Fitting an antibody to serine O-acetyltransferase

A lysine stands on one strand of our target site, carrying a positive charge at the end of a long hydrocarbon stem. The target is bacterial serine O-acetyltransferase, and the binder is an antibody Fv. Every structure and binding verdict here is computed, and none has been checked by experiment.

Target sequence: MGKNTVFSHKGLGVVIGHDTIIGDNCKILHNVTIGGRAGIRANPIIGDNVLIGAGAILLGDIIIGNNVKIGAGSVVVKDIPNNQVVVGNPAKPIKK

Starting design: VH: EVQLVQSGAEVKKPGESLRISCKGSGYIDDINIYEWVRQMPGKGLEWMGDILLTTSDTNYSPSFQGHVTISADKSISTAYLQWSSLKASDTAMYYCARLDFINNELYRYWGQGTLVTVSS VL: DIVMTQTPLSLPVTPGEPASISCKSSQSLLDDNSGDNLLTWYLQKPGQSPQLLIYWESTRVSGVPDRFSGSGSGTDFTLKISRVEAEDVGVYYCQNNYSIPLTFGQGTKLEIK

Binder residues are marked HC (heavy chain) or LC (light chain), and unmarked residues belong to the target. Numbering runs sequentially along each chain, without an antibody numbering scheme.

That lysine is K69, with L51 nearby. The site also takes in the nonpolar V85, V87 and I94, and a tail bearing K92, K95 and K96. Each step makes its swaps on the running best, which at first is the starting design.

1. Do HC D57→Y and LC S99→G weaken or strengthen predicted binding? Neither; it's steady, and the running best stays. In CDR-H2, HC 57 trades a salt bridge with K69 for hydrogen bonds to N67 and N83. LC S99 only grazed K96, so glycine gives up little. The new bonds, along with a salt bridge from LC D31 to K96, may offset the loss.

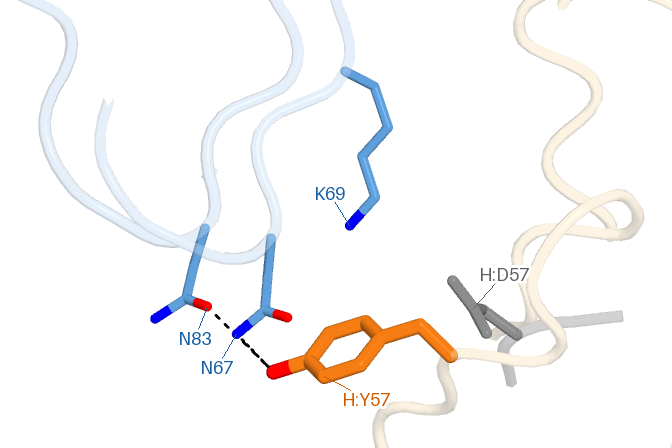
HC D57→Y near N67, K69 and N83, with the old side chain gray, the new one orange and target residues blue. Each close-up shows one of several predicted models, with close polar atoms joined by dashes; the text goes by what most predictions agree on, which may be fewer bonds.

2. What does HC N104→G do to predicted affinity? Nothing meaningful, so the swap is set aside. This CDR-H3 asparagine only brushed the G88–N89 loop, and glycine makes no lasting contact. The side chain seems to contribute little.

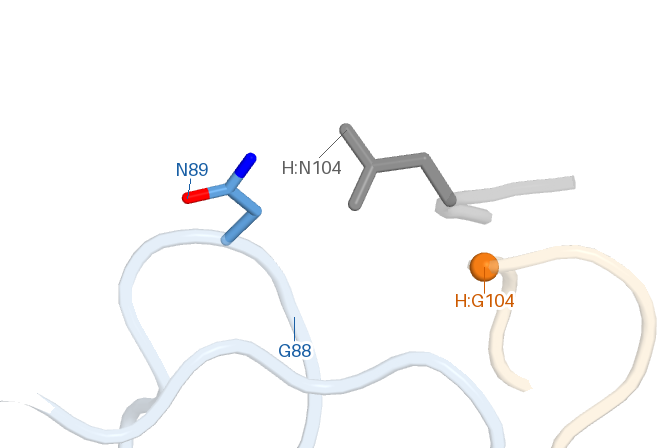
HC N104→G beside G88 and N89.

3. Does LC N97→T undermine the running best's predicted binding? Yes, and it is dropped. The CDR-L3 asparagine lay against K95 and made a backbone-to-backbone hydrogen bond with K96, while threonine hardly reaches either. Threonine branches close to the main chain, so it may disturb the fit that this bond needs.

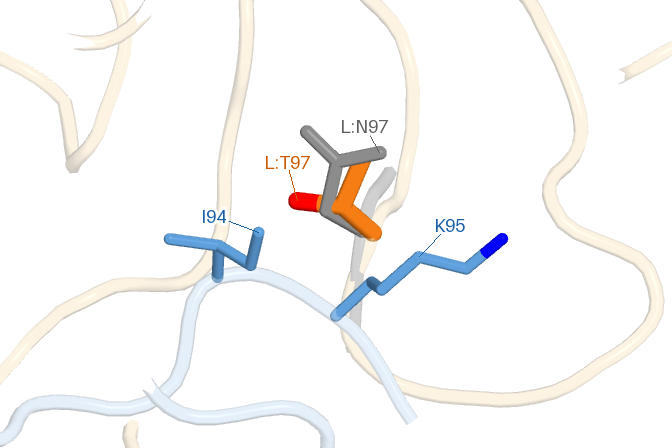
LC N97→T next to I94 and K95.

4. How does LC S99→A fare against the running best in the prediction? About equally, so serine stays. Both residues merely skim K96. Together with the glycine of step 1, this suggests the hydroxyl is dispensable.

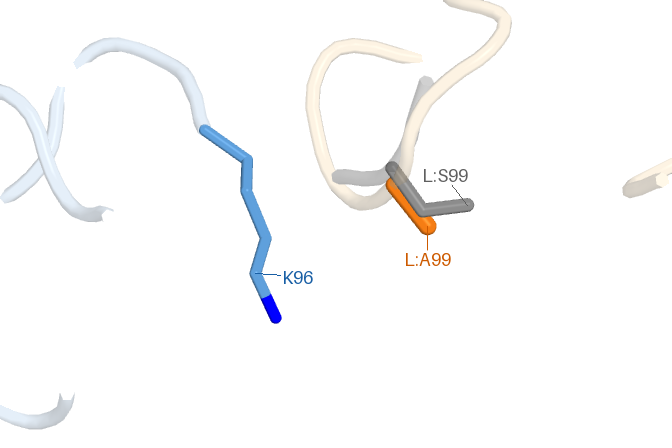
LC S99→A beside K96.

5. Is HC L52→D likely to hurt the modelled interaction? No, it should help greatly, and this becomes the running best. The CDR-H2 leucine rested on L51 and K69. Aspartate still lies against K69 and adds a salt bridge, while HC T54 and HC T55 take over the contact with L51, and HC T55 also hydrogen-bonds to K69. The likely lesson is that leucine suited only the lysine's stem, whereas aspartate answers its charge too.

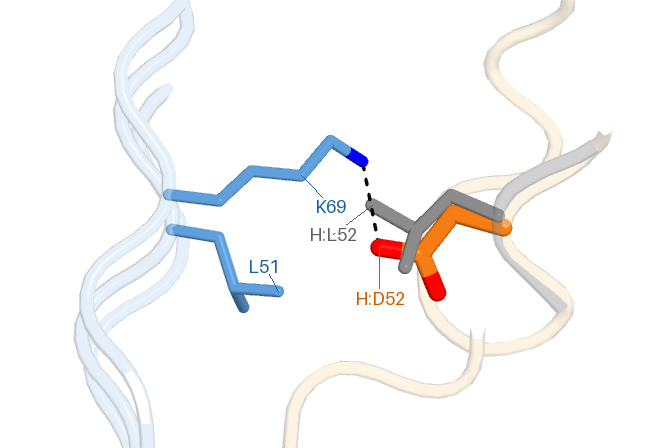
HC L52→D with L51 and K69.

6. Do HC D30→N and HC I31→L weaken or strengthen predicted binding? They weaken it and are discarded. In CDR-H1, HC 30 keeps the hydrogen bond it now makes to the A72 backbone, but sheds its charge. HC 31 stays on K69 while shifting from I70 and G71 to V85, and HC L99 loses I94. Either swap could be responsible.

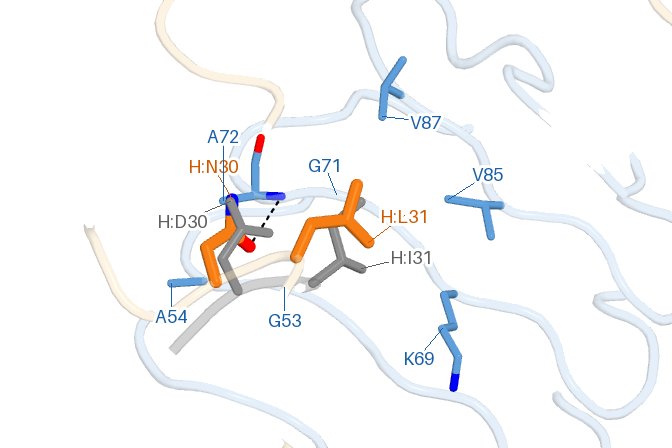
HC I31→L and HC D30→N among K69, G71, A72 and V85.

7. What do HC D50→N and LC D31→A do to predicted affinity? They lower it sharply, and neither is kept. HC D50 formed a salt bridge with K95, which the neutral asparagine scarcely touches. In CDR-L1, alanine gives up the hydrogen bond to Q84 and most of the contact with P93. Removing two acids near a lysine-rich tail is plausibly costly, though we cannot divide the blame.

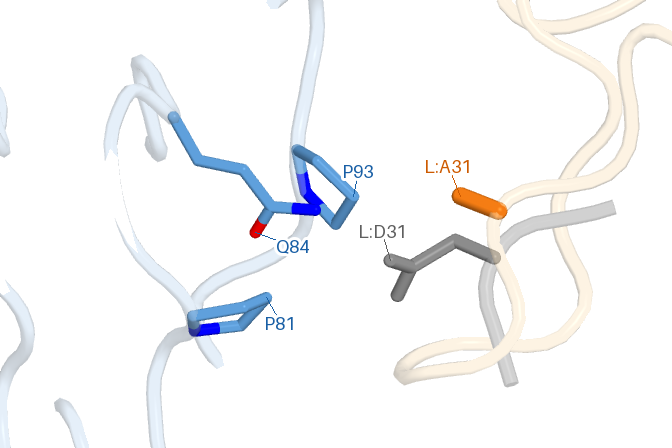
LC D31→A near P81, Q84 and P93.

8. Does HC D29→S undermine the running best's predicted binding? Yes, so aspartate stays. It hydrogen-bonded to H9, lay against L29 and H30, and made a backbone-to-backbone bond with A54. Serine holds none of these, and is probably too short to anchor CDR-H1 here.

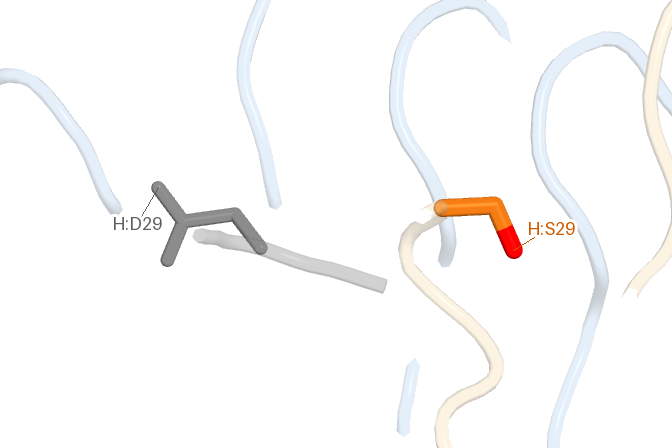
HC D29→S, with the old binder laid onto the new pose and no target residue close enough to be drawn.

9. How does the variant with HC D29→N and HC F101→H fare in the prediction? It fares worse and is left behind. Asparagine preserves most of the aspartate's contacts, but not the bond to H9. In CDR-H3, histidine stays on V87, leaves G88 for G71 and bonds to the A72 backbone, while LC W56 loses V87. The missing acid or the more polar ring beside a valine could explain the decline.

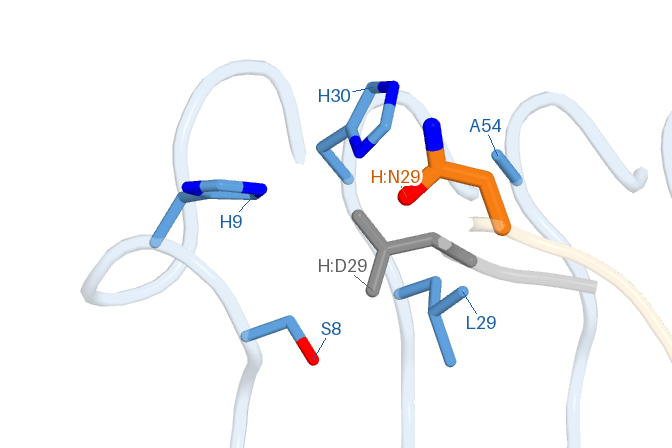
HC D29→N among H9, L29, H30 and A54.

10. Are HC D30→G and HC I31→V likely to hurt the modelled interaction? No, they should help, and both enter the running best. Glycine gives up the bond to A72 and only grazes L29, L51 and G53, while valine keeps K69 but lets go of I70 and G71. Contacts are lost, so they do not explain the gain. Smaller residues may simply let the loop sit more comfortably.

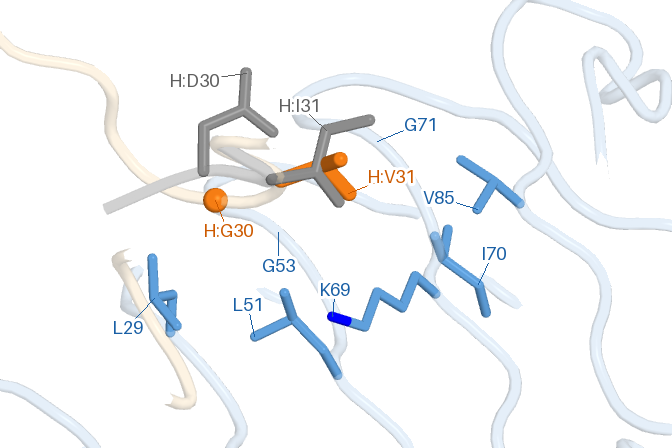
HC I31→V and HC D30→G near L29, L51, G53, K69 and G71.

11. Do HC G30→V and LC N33→L weaken or strengthen predicted binding? They weaken it severely and are dropped. Valine finds no stable contact where glycine skimmed the surface. In CDR-L1, leucine keeps the asparagine's contact with P81 but loses its hydrogen bond to the D79 backbone. HC T54 and HC T55 also lose their bonds to K27 and K69, hinting that the change spreads into CDR-H2.

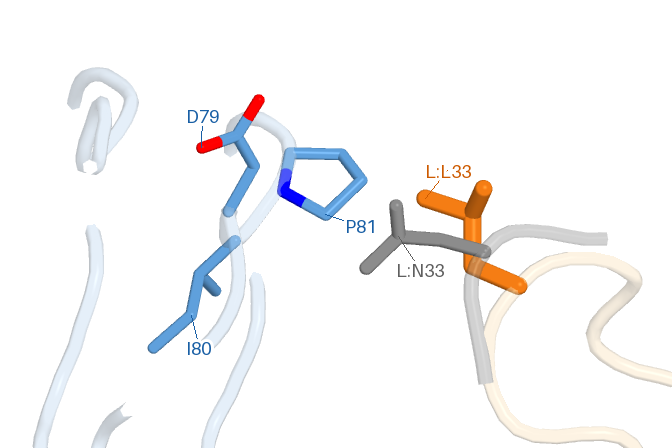
LC N33→L beside D79, I80 and P81.

12. What do HC G30→N and LC N33→D do to predicted affinity? They lower it steeply, so the running best stands. HC N30 regains the bond to the A72 backbone, while LC D33 loses the bond to D79 and barely reaches K78 and P81. An acid near D79 could be unwelcome, or HC 30 may need glycine's flexibility. Either way, a recovered hydrogen bond does not guarantee a gain.

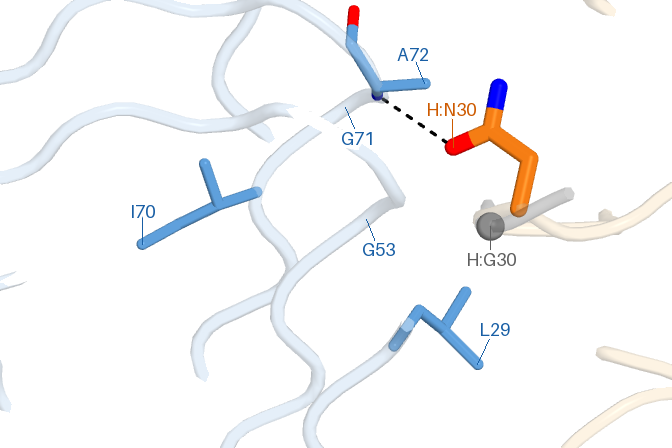
HC G30→N near G53, G71 and A72.

13. Do HC D57→S and HC F101→L undermine the running best's predicted binding? Yes, and both are discarded. Serine replaces the salt bridge to K69 with a hydrogen bond, and HC T55 loses its own bond to that lysine. Leucine keeps V87 but exchanges G88 for I94. A weaker hold on K69 or the loss of a flat ring could account for it.

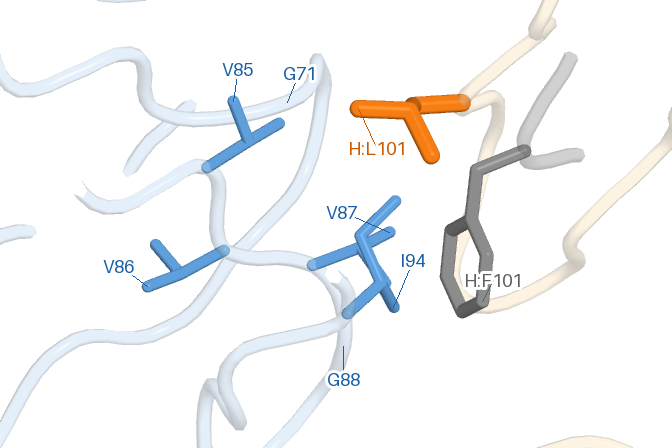
HC F101→L among V87, G88 and I94.

14. How does LC D36→R fare against the running best in the prediction? Far worse, so aspartate stays. This CDR-L1 acid formed a salt bridge with K92. Arginine still touches that lysine but sets one positive charge beside another. Attraction turned to repulsion is the likely cause, and a salt bridge gained between LC D31 and K96 does not rescue it.

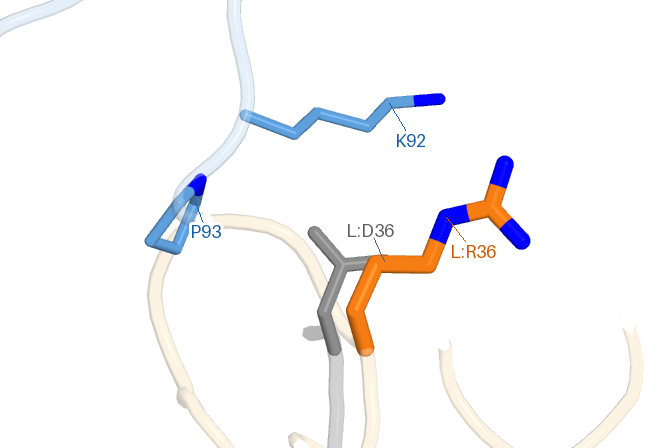
LC D36→R next to K92 and P93.

15. Are HC F101→W and LC I100→Q likely to hurt the modelled interaction? No, they should help, and both join the running best. Tryptophan covers V87 and G88 as phenylalanine did, with a broader ring. In CDR-L3, glutamine replaces nonpolar contact with K96 by a hydrogen bond to its backbone. LC L38 and LC Y98 also settle against K96, and LC D31 leaves Q84 to salt-bridge with it. Either swap, or both, may supply the gain.

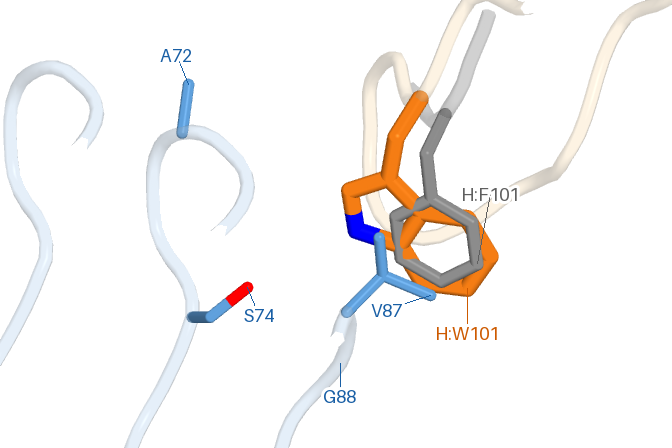
HC F101→W near A72, S74, V87 and G88.

16. Do HC T55→L and LC N33→D weaken or strengthen predicted binding? Neither; it's steady, and they are not adopted. Leucine keeps L51 but cannot hydrogen-bond to K69. Aspartate loses the backbone bond that LC N33 now makes to K78. Since LC D33 is tolerated here, HC N30 becomes the stronger suspect in step 12, although the surrounding design has changed.

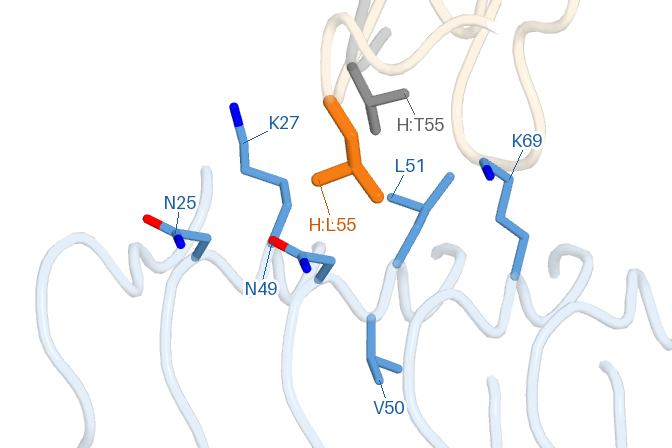
HC T55→L near N49, L51 and K69.

17. What do HC V31→L and HC T54→D do to predicted affinity? Nothing meaningful, so the running best is unchanged. Leucine reaches beyond K69 to G71 and V85. Aspartate gains a salt bridge with K27 but leaves L51, and HC D29 loses a hydrogen bond to H30. Gains and losses may cancel; an extra salt bridge does not always pay.

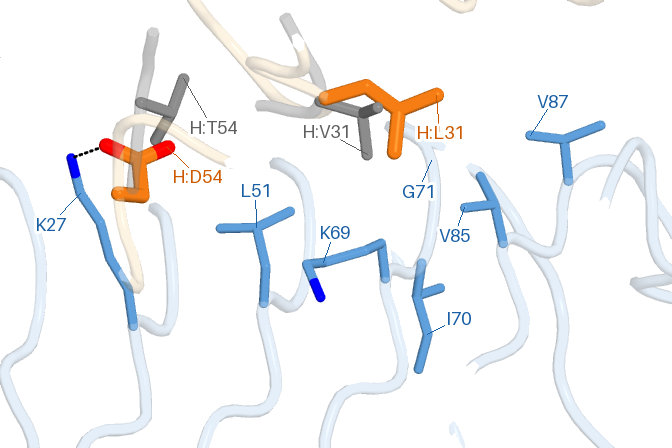
HC V31→L and HC T54→D among K27, L51, K69, G71 and V85.

18. Do HC T54→W and HC D57→W undermine the running best's predicted binding? Yes, and they are dropped. HC W54 rests on K27 and L51 as threonine did, but HC W57 abandons the K69 salt bridge for N49 and N67, and HC T55 loses both L51 and K69. Tyrosine was tolerated at HC 57 in step 1, so the bulky pair may be disrupting the arrangement that formed later around HC D52.

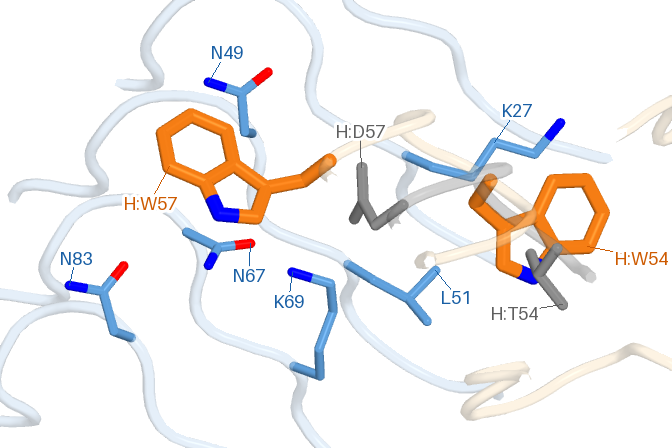
HC T54→W and HC D57→W among K27, N49, L51, N67 and K69.

The overall best is the design from step 15, carrying HC D30→G, HC I31→V, HC L52→D, HC F101→W and LC I100→Q. It is predicted to bind far better than the start, and its interface is modelled with confidence.

Final design: VH: EVQLVQSGAEVKKPGESLRISCKGSGYIDGVNIYEWVRQMPGKGLEWMGDIDLTTSDTNYSPSFQGHVTISADKSISTAYLQWSSLKASDTAMYYCARLDWINNELYRYWGQGTLVTVSS VL: DIVMTQTPLSLPVTPGEPASISCKSSQSLLDDNSGDNLLTWYLQKPGQSPQLLIYWESTRVSGVPDRFSGSGSGTDFTLKISRVEAEDVGVYYCQNNYSQPLTFGQGTKLEIK

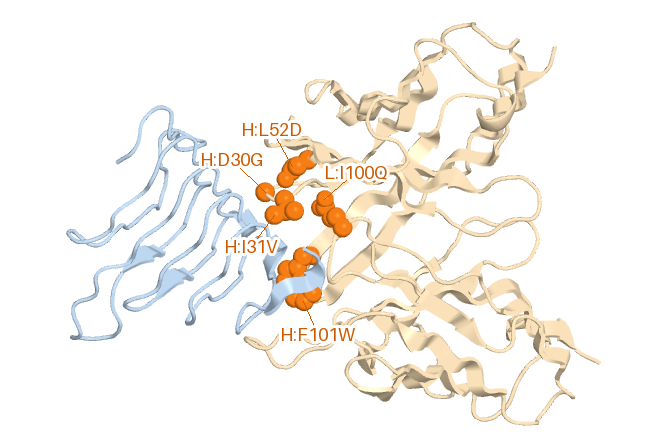
The whole final complex, with the target pale blue, the binder pale orange and the side chains that differ from the start as orange spheres.

What does this target want from a binder? Above all, the predictions favor acids placed against its lysines. K69 takes HC D52, supported by HC D57 and HC T55, and K92 takes LC D36. K95 pairs with HC E35 and HC D50, and K96 with LC D31. The evidence is clearest for HC D52 and LC D36, each tested alone.

Between these charges, the predictions favor aromatic and aliphatic cover for V87, P93 and I94, supplied by HC W101, LC W56, HC L99 and HC L106. They also favor polar residues at the edges: HC D29 by H30, and LC N97 and LC Q100 along the K96 backbone. Glycine at HC 30 with valine at HC 31 suits CDR-H1, while HC 104 and LC 99 can lose their side chains at little predicted cost.

The things to avoid are a positive charge facing K92, serine at HC 29 and threonine at LC 97. On the less certain evidence of paired swaps, the predictions also disfavor a side chain at HC 30, removing the acids around K69 and K95, and crowding CDR-H2 with large rings.